The target is a YokE-like PH domain-containing protein from Butyrivibrio: MGLKINDEIKNIALGAALRPGDSYKAAAFGTLSSSSGLWALIFFGGALGGAIAGSANKNVFVIPTDNTIKLVQLGTWNTSKVEQVFDIPYGELTKVKHTKGSLGAHFIKFRVGKVSYRLTMTERGGKNLPGQKENAQIISQIFADIQKAQRAQKVKKAS

The starting design is an 89-residue minibinder: DDEDDIFFFLYNRFTNAIDTGDVVTARRLMKALLKIAGPKDLIDFLAALKEDYDDDDDDDDDDDGSSYSSSSSSYARLLSQFISALSSQ

The two are predicted to dock like this:
Amino acid sequence: MGLKINDEIKNIALGAALRPGDSYKAAAFGTLSSSSGLWALIFFGGALGGAIAGSANKNVFVIPTDNTIKLVQLGTWNTSKVEQVFDIPYGELTKVKHTKGSLGAHFIKFRVGKVSYRLTMTERGGKNLPGQKENAQIISQIFADIQKAQRAQKVKKAS
Amino acid sequence: DDEDDIFFFLYNRFTNAIDTGDVVTARRLMKALLKIAGPKDLIDFLAALKEDYDDDDDDDDDDDGSSYSSSSSSYARLLSQFISALSSQ
């Protein structure tokens, strides 16, 4: 049985990320991975969970707000269970890069502190996740705008 | 819409297989994706994904990072192999 991702799960993620009265700009499903072994240690109980050195992809909902990007990690075995909510101020995102692929794919890289992350979203959410295309486009544009601002700032410092 | 649901499932599993280095699973999922997406679109998708892995080695700090392995280049090499195989069809 595969993992189920639909509007019910999206609403659970929104409820975990937002307090009553909070606004958000979009909510899209994606997969998040990290090149850091720390990610694997956290989720596999430490032993040599990090023996895979890379990381297993985690199912997330990406929920940008005015000041932060929230990442709601879903349970590996139960997508109705929220495992963790990351709440990342935009100013803490570094090395942001967005690449648009075919088939509606968006690839996003960023760092928070010393940990690098890769986020992948698809516009092709099917009937189970209506609105995924528009939400993925909004989120990808937010990251593209951050990338553009960071490149402009880097050029100024180099001069 | 049923094709989009199948694509959503396969796409998520394929990216996971690449990220975890599961070549056997990645190859099987690529064959399944080829049945619903066509080789041109998959080549473009893989090229964009490969570009993402290749950019991991930009100078992001002044430490030369000699402990950084060639694991990102291993994923890029795998993706190049898939691209070559699809292009030879």

The site is mostly strands and their adjoining loops. The binder's helix 1 lies along the target's Phe29, Thr122 and the loop from Arg124 to Lys127, while helix 3 covers the target's Leu103, Ala105 and Phe107. An aspartate-rich stretch of the binder then passes the target's Lys97, Lys109 and Arg118. The structures, and the effect of each edit, are inferred by computation rather than measured.

The first variant is Ala48→Ser + Asp52→Phe, in helix 3. Both original residues rest on the target's Phe107, and Asp52 also touches its Lys109 and forms a salt bridge with its Arg118. Once these edits are made, the predicted interaction is strengthened, and this becomes the working design. Ser48 keeps the same neighbour, while Phe52 spreads across the target's Phe107, Ile108, Lys109, Arg118 and Thr120. Burying a ring against those long side chains probably outweighs the lost salt bridge, though the two edits are not separated.

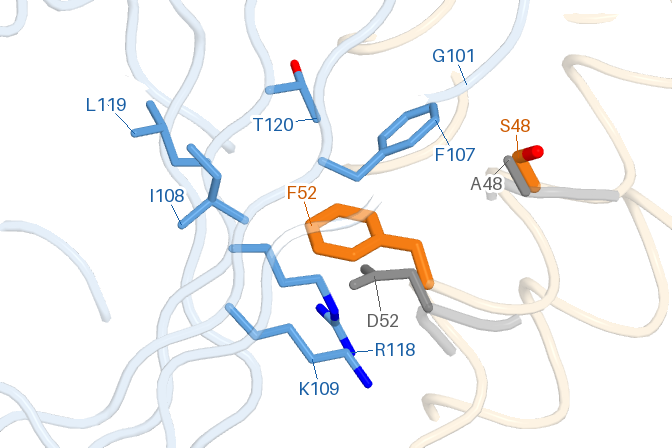
Asp52→Phe and Ala48→Ser near the target's Phe107, Lys109 and Arg118, with old side chains gray, new ones orange and target residues blue. Each close-up shows one of several predicted models, with close polar atoms joined by dashes; the description keeps to bonds found in a majority of the models.

Next is Asp1→Thr + Asp4→Ser + Phe45→Leu. Asp1 touches the target's Lys127, Asp4 pairs with its Arg124, and Phe45 covers its Leu103, Ala105 and Phe107. One would expect this variant to bind more weakly than the working design, and it is dropped. The binder can no longer be placed reliably, so there are no new contacts to read. Either the lost charges or the smaller hydrophobe could be responsible.

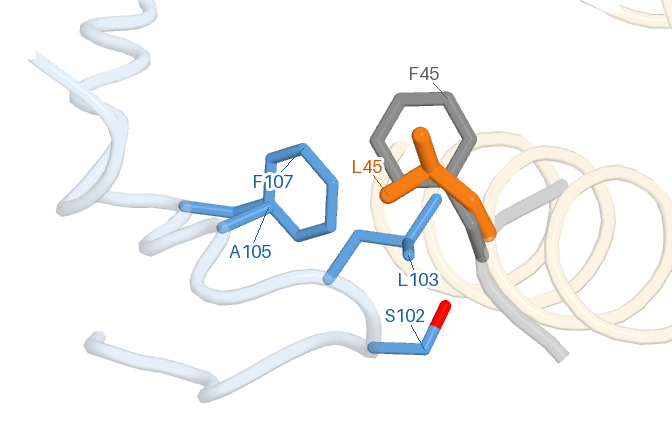
Phe45→Leu beside the target's Ser102, Leu103, Ala105 and Phe107.

In Phe8→His + Phe9→Tyr + Asp59→Glu, the most enclosed of the original residues is Phe8, among the target's Ile5, Phe29, Thr122, Gly125 and Leu129. Phe9 touches the target's Gly2, and Asp59 only grazes its Lys95. All told, the variant is predicted to bind more weakly and is set aside. Again no trustworthy arrangement emerges. I suspect the polar histidine, a poor match for so greasy a pocket.

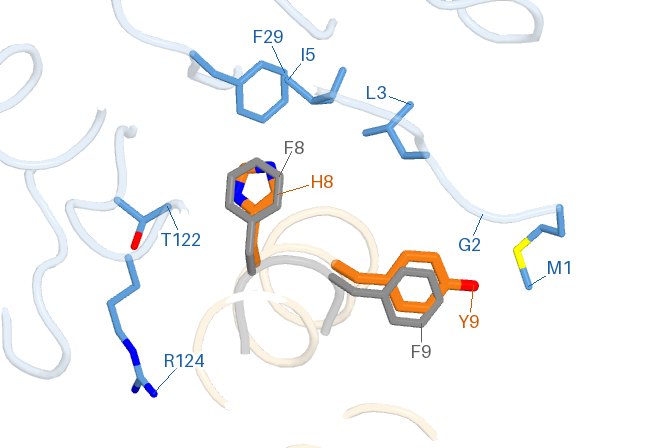
Phe8→His and Phe9→Tyr near the target's Gly2, Ile5, Phe29 and Thr122.

Phe9→Tyr returns in Phe9→Tyr + Asn16→Arg + Tyr68→Trp. Asn16 lies against the target's Asn57, and Tyr68, in helix 4, against its Gly37. The predicted affinity exceeds that of the working design, and all three edits are kept. Tyr9 has no lasting contact, Arg16 adds a hydrogen bond to the target's Asn59, and Trp68 settles across its Ser34, Ser35, Ser116 and Arg118. The broader indole and the longer reach of arginine are both plausible contributors.

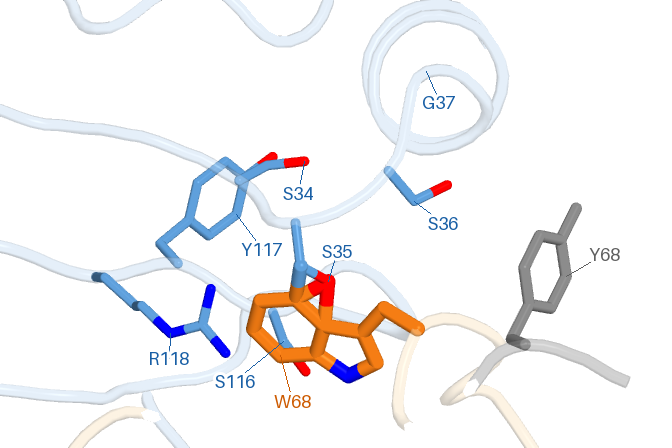
Tyr68→Trp among the target's Ser34, Ser35, Gly37, Ser116 and Arg118.

Asp44→Asn + Asp55→Glu + Asp62→Glu alters three acids. Asp44 brushes the target's Ser102, Asp55 pairs with its Lys97, and Asp62 has no regular partner. With these edits in place, the target is engaged about as well as before in the prediction, so the working design stands. Glu55 keeps the salt bridge and the others gain nothing. A flexible lysine can presumably meet an acid of either length.

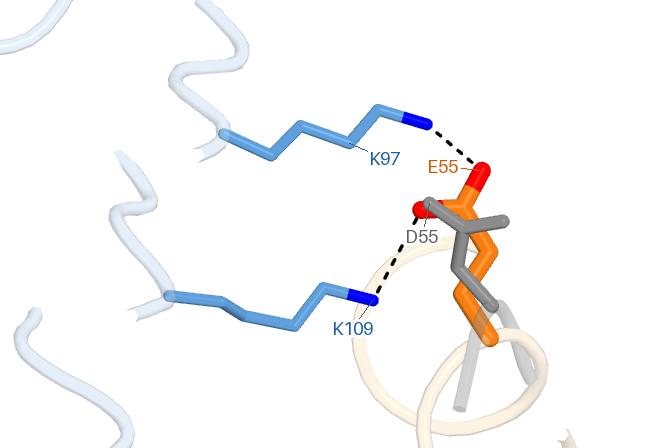
Asp55→Glu near the target's Lys97 and Lys109.

Tyr75→Gln changes a helix 4 residue with no persistent target contact. Once it is made, the modelled interaction is strengthened, and the edit is carried forward. Gln75 makes no steady contact either, but helix 1 adjusts. Asp5 gains a hydrogen bond to the backbone of the target's Asn128, Asn12 meets its Phe29, and Tyr11 reaches its Ala105 while losing a hydrogen bond to its Thr120. The benefit seems indirect, and the contacts do not reveal its route.

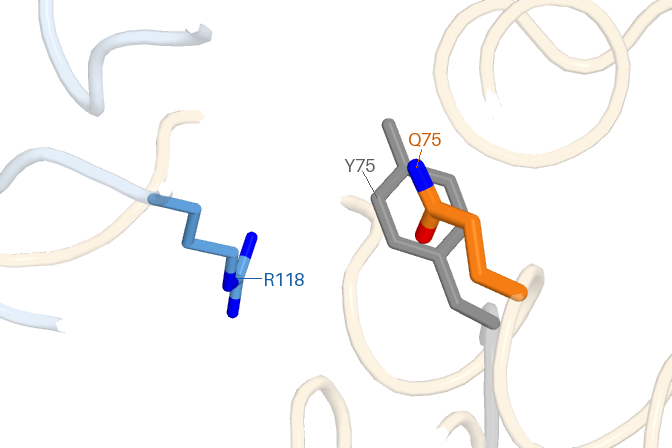
Tyr75→Gln shown with the target's Arg118.

Then comes Asn12→Asp + Leu49→Gln + Ser72→Arg. Asn12 rests on the target's Phe29, Leu49 rests on its Phe107, and Ser72 hydrogen-bonds to its Arg118. One would expect this variant to bind far more weakly, and it is discarded. Asp12 leaves the target's Phe29 for its Leu3, Gln49 puts a polar group against its Phe107, and Arg72 sits close to its Arg118. Repulsion between the arginines is an obvious suspect, but all three edits could hurt.

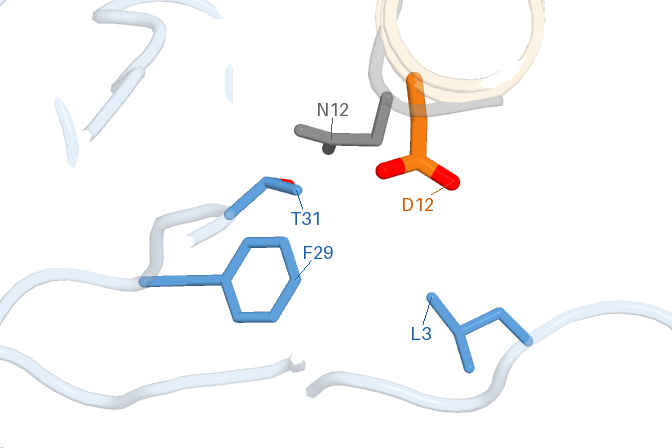
Asn12→Asp near the target's Leu3, Phe29 and Thr31.

Asp5→Asn + Arg16→Ile + Phe52→Gly touches three separate areas. Asp5 hydrogen-bonds to the target's backbone at Lys127 and Asn128, Arg16 leans on its Asn57, and Phe52 covers the patch around its Phe107 and Arg118. All told, predicted binding is much weaker, and none of the edits is retained. Ile16 still meets the target's Asn57, but Asn5 and Gly52 make only glancing contacts. Glycine strips away the ring and tends to destabilize helices, probably compounding the lost backbone bonds.

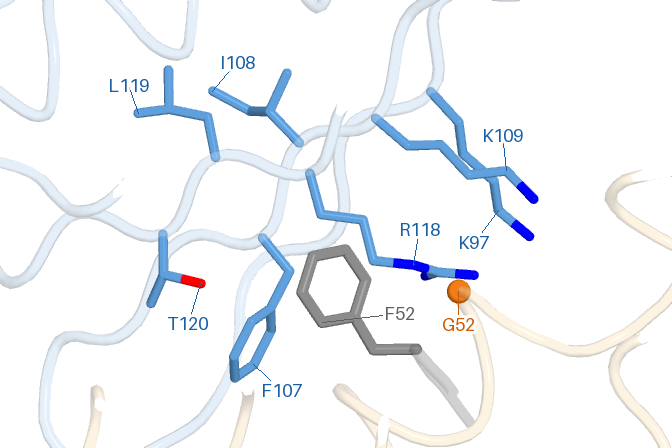
Phe52→Gly beside the target's Phe107, Ile108, Lys109, Arg118 and Thr120.

In Tyr11→Phe + Gly65→Pro + Ser67→Glu, the original Tyr11 lies on the target's Ala105, Met121 and Thr122 and hydrogen-bonds to the backbone of that methionine. Gly65 has no steady partner, and Ser67 skims the target's Ser35. The computed affinity exceeds that of the working design, which takes on all three edits. Phe11 keeps the packing without the hydrogen bond, Glu67 hydrogen-bonds to the target's Ser35, and Pro65 brushes its Arg111. The hydroxyl looks dispensable, and proline may stiffen the loop, but the credit cannot be divided.

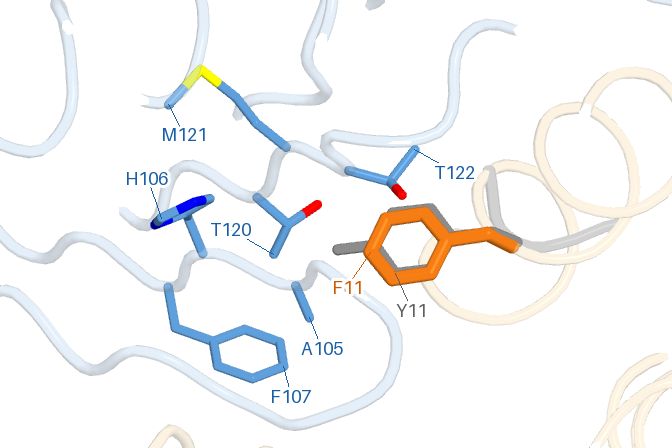
Tyr11→Phe against the target's Ala105, Met121 and Thr122.

Arg16→Lys replaces a residue that now both leans on the target's Asn57 and hydrogen-bonds to its backbone. With lysine in place, the target is predicted to be engaged about equally well, and arginine stays. Lys16 keeps the packing but not the hydrogen bond, and the binder's Glu67 loses its bond to the target's Ser35. Apparently neither bond is essential, though small gains in packing elsewhere may compensate.

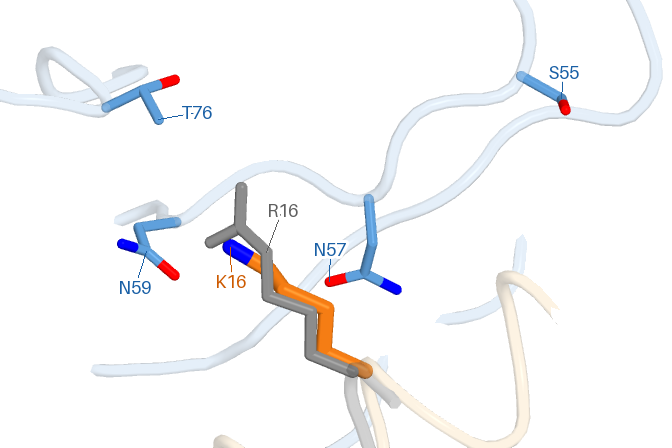
Arg16→Lys near the target's Asn57 and Asn59.

The next variant is Thr15→Ile + Asp19→Asn + Asp64→Leu. Thr15 just reaches the target's Thr31 and Thr120, Asp19 hydrogen-bonds to its Ser33 and Asn57, and Asp64 grazes its Arg111. Once these edits are made, the predicted interaction is essentially preserved, so the working design is unchanged. Ile15 and Leu64 pack more fully on those same partners, while Asn19 loses the bond to the target's Ser33. Gains and losses may be cancelling.

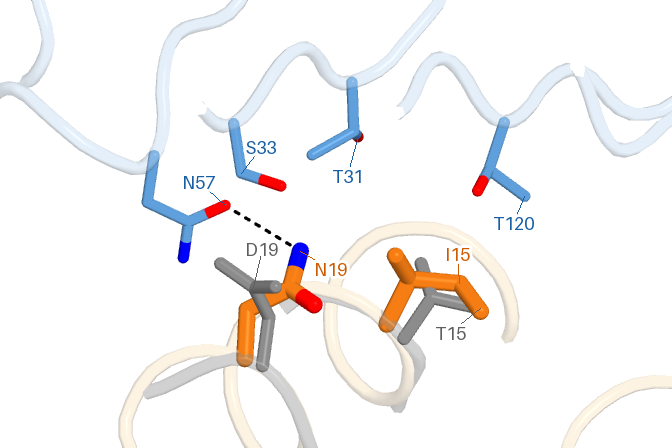
Asp19→Asn and Thr15→Ile near the target's Thr31, Ser33, Asn57 and Thr120.

For Asp1→Tyr + Phe11→Met + Glu51→Ile, Asp1 starts in light contact with the target's Gly126 and Lys127, Phe11 sits on its Ala105, Met121 and Thr122, and Glu51 pairs with its Lys97. One would expect far weaker binding, and the variant is rejected. Tyr1 and Ile51 find no partners, and Met11 merely brushes the target's Leu103. A flexible thioether seems a poor substitute for a flat ring here, although the lost salt bridge may matter too.

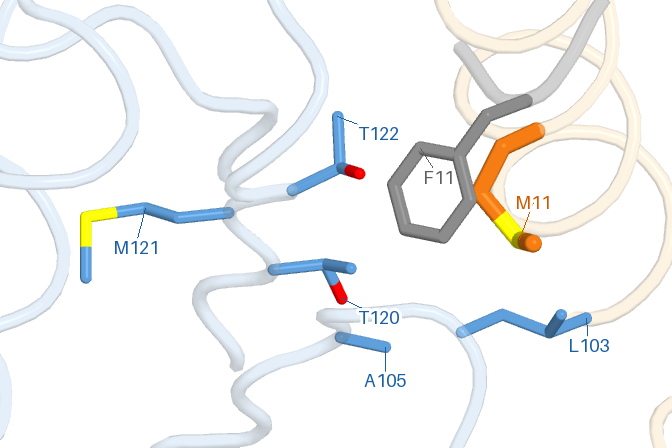
Phe11→Met near the target's Leu103, Ala105, Met121 and Thr122.

Phe7→Lys + Asp60→Pro + Asp64→Trp replaces a ring lying on the target's Leu103 and Arg124, along with two loop acids that skim its Lys95, Lys154 and Arg111. All told, the variant is predicted to bind much more weakly and is not kept. Lys7 loses the leucine contact and brings a positive charge beside the target's Arg124, while Pro60 and Trp64 make no lasting contact. Repulsion and lost hydrophobic cover are the likeliest causes.

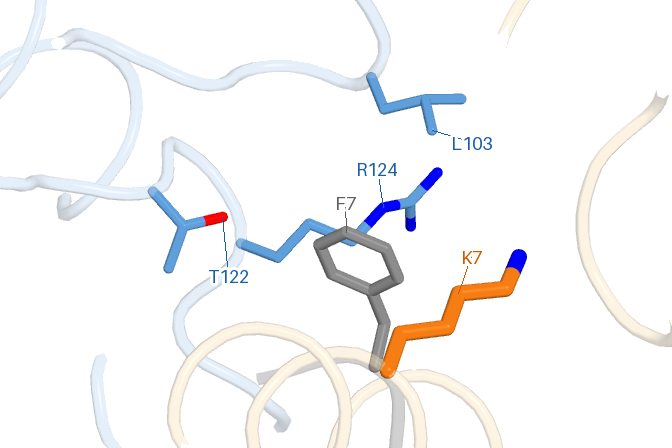
Phe7→Lys beside the target's Leu103, Thr122 and Arg124.

In Glu3→Asp + Thr15→Ile + Leu49→Ala, Glu3 and Thr15 are marginal contacts, near the target's Arg124 and its Thr31 and Thr120 respectively, while Leu49 rests on its Phe107. The predicted affinity roughly equals that of the working design, which remains in place. Asp3 drops out of contact, Ile15 packs on the target's Thr120, and Ala49 still reaches its Phe107. Position 49 therefore seems not to need a bulky side chain.

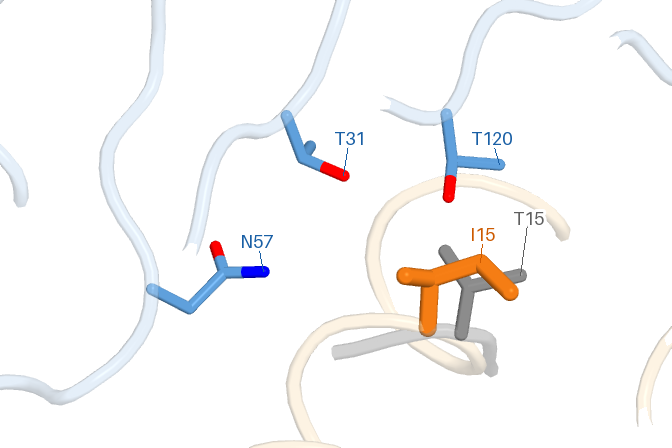
Thr15→Ile near the target's Thr31, Asn57 and Thr120.

Phe7→Tyr + Phe8→Val + Asp58→Ser alters the ring on the target's Leu103 and Arg124, the ring in its Ile5 and Phe29 pocket, and an acid with no steady partner. With these edits in place, the target is engaged far worse in the model, and they are abandoned. Tyr7 keeps its packing and adds a hydrogen bond to the backbone of the target's Leu103, and Ser58 remains unengaged. Val8, however, reaches only the target's Gly125, so the emptied pocket is the probable cause.

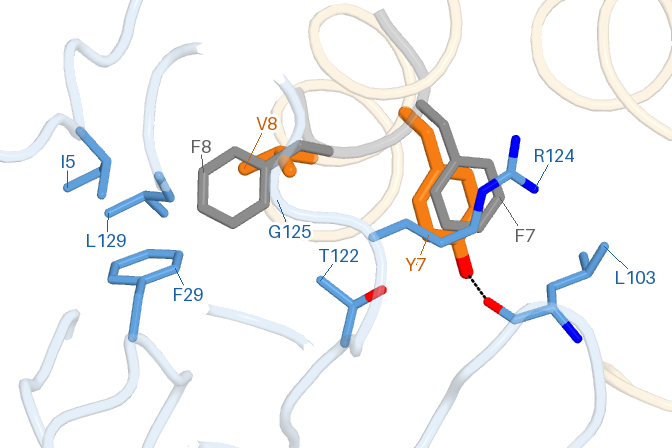
Phe8→Val and Phe7→Tyr among the target's Ile5, Phe29, Leu103, Arg124 and Gly125.

Asp19→Asn now appears alone, changing the hydrogen-bond partner of the target's Ser33 and Asn57. Once it is made, the predicted interaction is undermined, so aspartate stays. Asn19 holds on to the target's Asn57 but not its Ser33. A carboxylate is the stronger hydrogen-bond acceptor, and its charge may suit this basic target. The earlier neutral result with Asn19 suggests that Ile15 or Leu64 offset this cost.

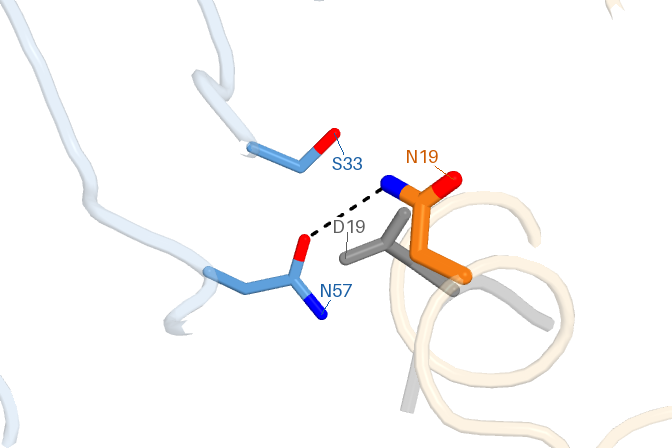
Asp19→Asn beside the target's Ser33 and Asn57.

The same edit recurs in Asp5→Glu + Arg16→Gln + Asp19→Asn. Asp5 grips the target's backbone at Lys127 and Asn128, and Arg16 joins Asp19 at its Asn57. One would expect weaker binding than from the working design, and the variant is dropped. Glu5 bonds only to the target's Asn128, Gln16 gains hydrogen bonds to its Thr31 and Asn59, and Asn19 this time keeps both partners. The missing charge at 19 or the poorer fit at 5 may outweigh the new bonds.

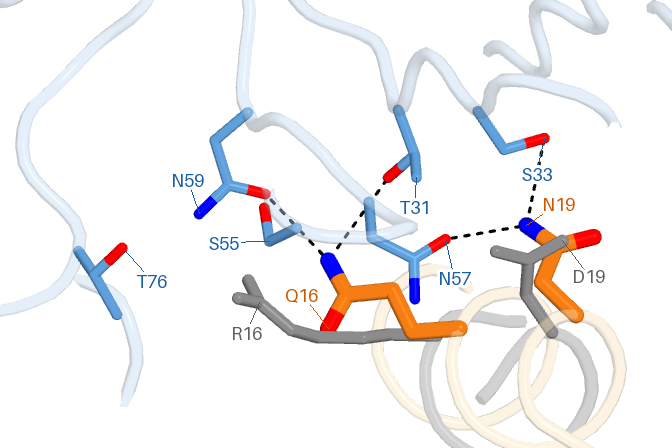
Arg16→Gln and Asp19→Asn near the target's Thr31, Ser33, Asn57 and Asn59.

Arg16→Lys + Val24→Ala changes the residue against the target's Asn57 again, plus a helix 2 residue with no steady target contact. All told, predicted binding is about the same, and neither edit is adopted. Lys16 packs on the target's Asn57 and hydrogen-bonds to its Asn59, while Ala24 stays clear. Either long, basic side chain appears to serve at position 16.

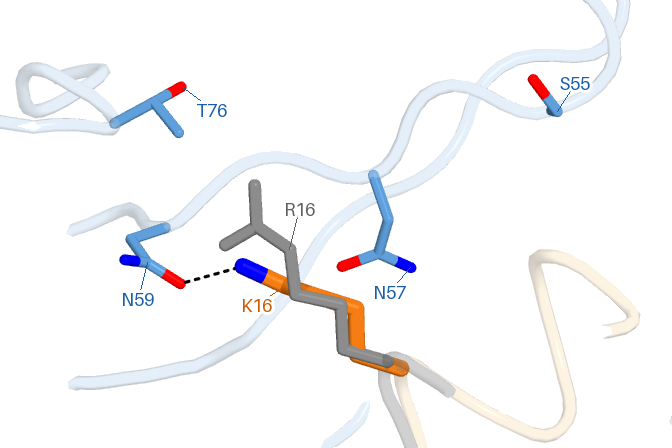
Arg16→Lys with the target's Ser55, Asn57, Asn59 and Thr76.

The best design overall carries Phe9→Tyr + Tyr11→Phe + Asn16→Arg + Ala48→Ser + Asp52→Phe + Gly65→Pro + Ser67→Glu + Tyr68→Trp + Tyr75→Gln. Its interface is modelled with confidence, and it is predicted to bind far better than the starting design.

Its sequence is: DDEDDIFFYLFNRFTRAIDTGDVVTARRLMKALLKIAGPKDLIDFLASLKEFYDDDDDDDDDDDPSEWSSSSSSQARLLSQFISALSSQ

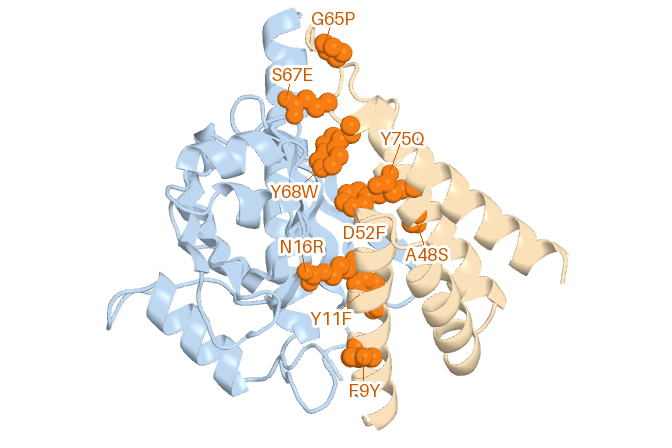
The whole final complex, with the target pale blue, the binder pale orange and the side chains that differ from the start as orange spheres.

For this target, the predictions favor an aromatic core with acidic edges, although most edits came in groups and individual roles remain inferences. In the binder's helix 1, Phe8 fills the pocket at the target's Ile5, Phe29 and Leu129, Phe7 covers its Leu103 and Arg124, and Phe11 lies on its Ala105, Met121 and Thr122. The binder's Phe45 and Phe52 flank the target's Phe107, and the binder's Trp68 spans the target's Ser34 and Arg118.

Around these rings, the favored binder has acids at 2, 4, 51 and 55, facing the target's Lys127, Arg124, Lys97 and Lys109. It keeps aspartate at 5 for the target's loop backbone and at 19 for its Ser33 and Asn57. Arginine or lysine suits binder position 16, alanine is tolerated at 49, and glutamine is preferred to tyrosine at 75 for reasons that remain unclear. The predictions argue against shrinking the core rings or swapping them for polar side chains, against neutralizing the binder's Asp19, and against placing a positive charge beside the target's Arg118 or Arg124.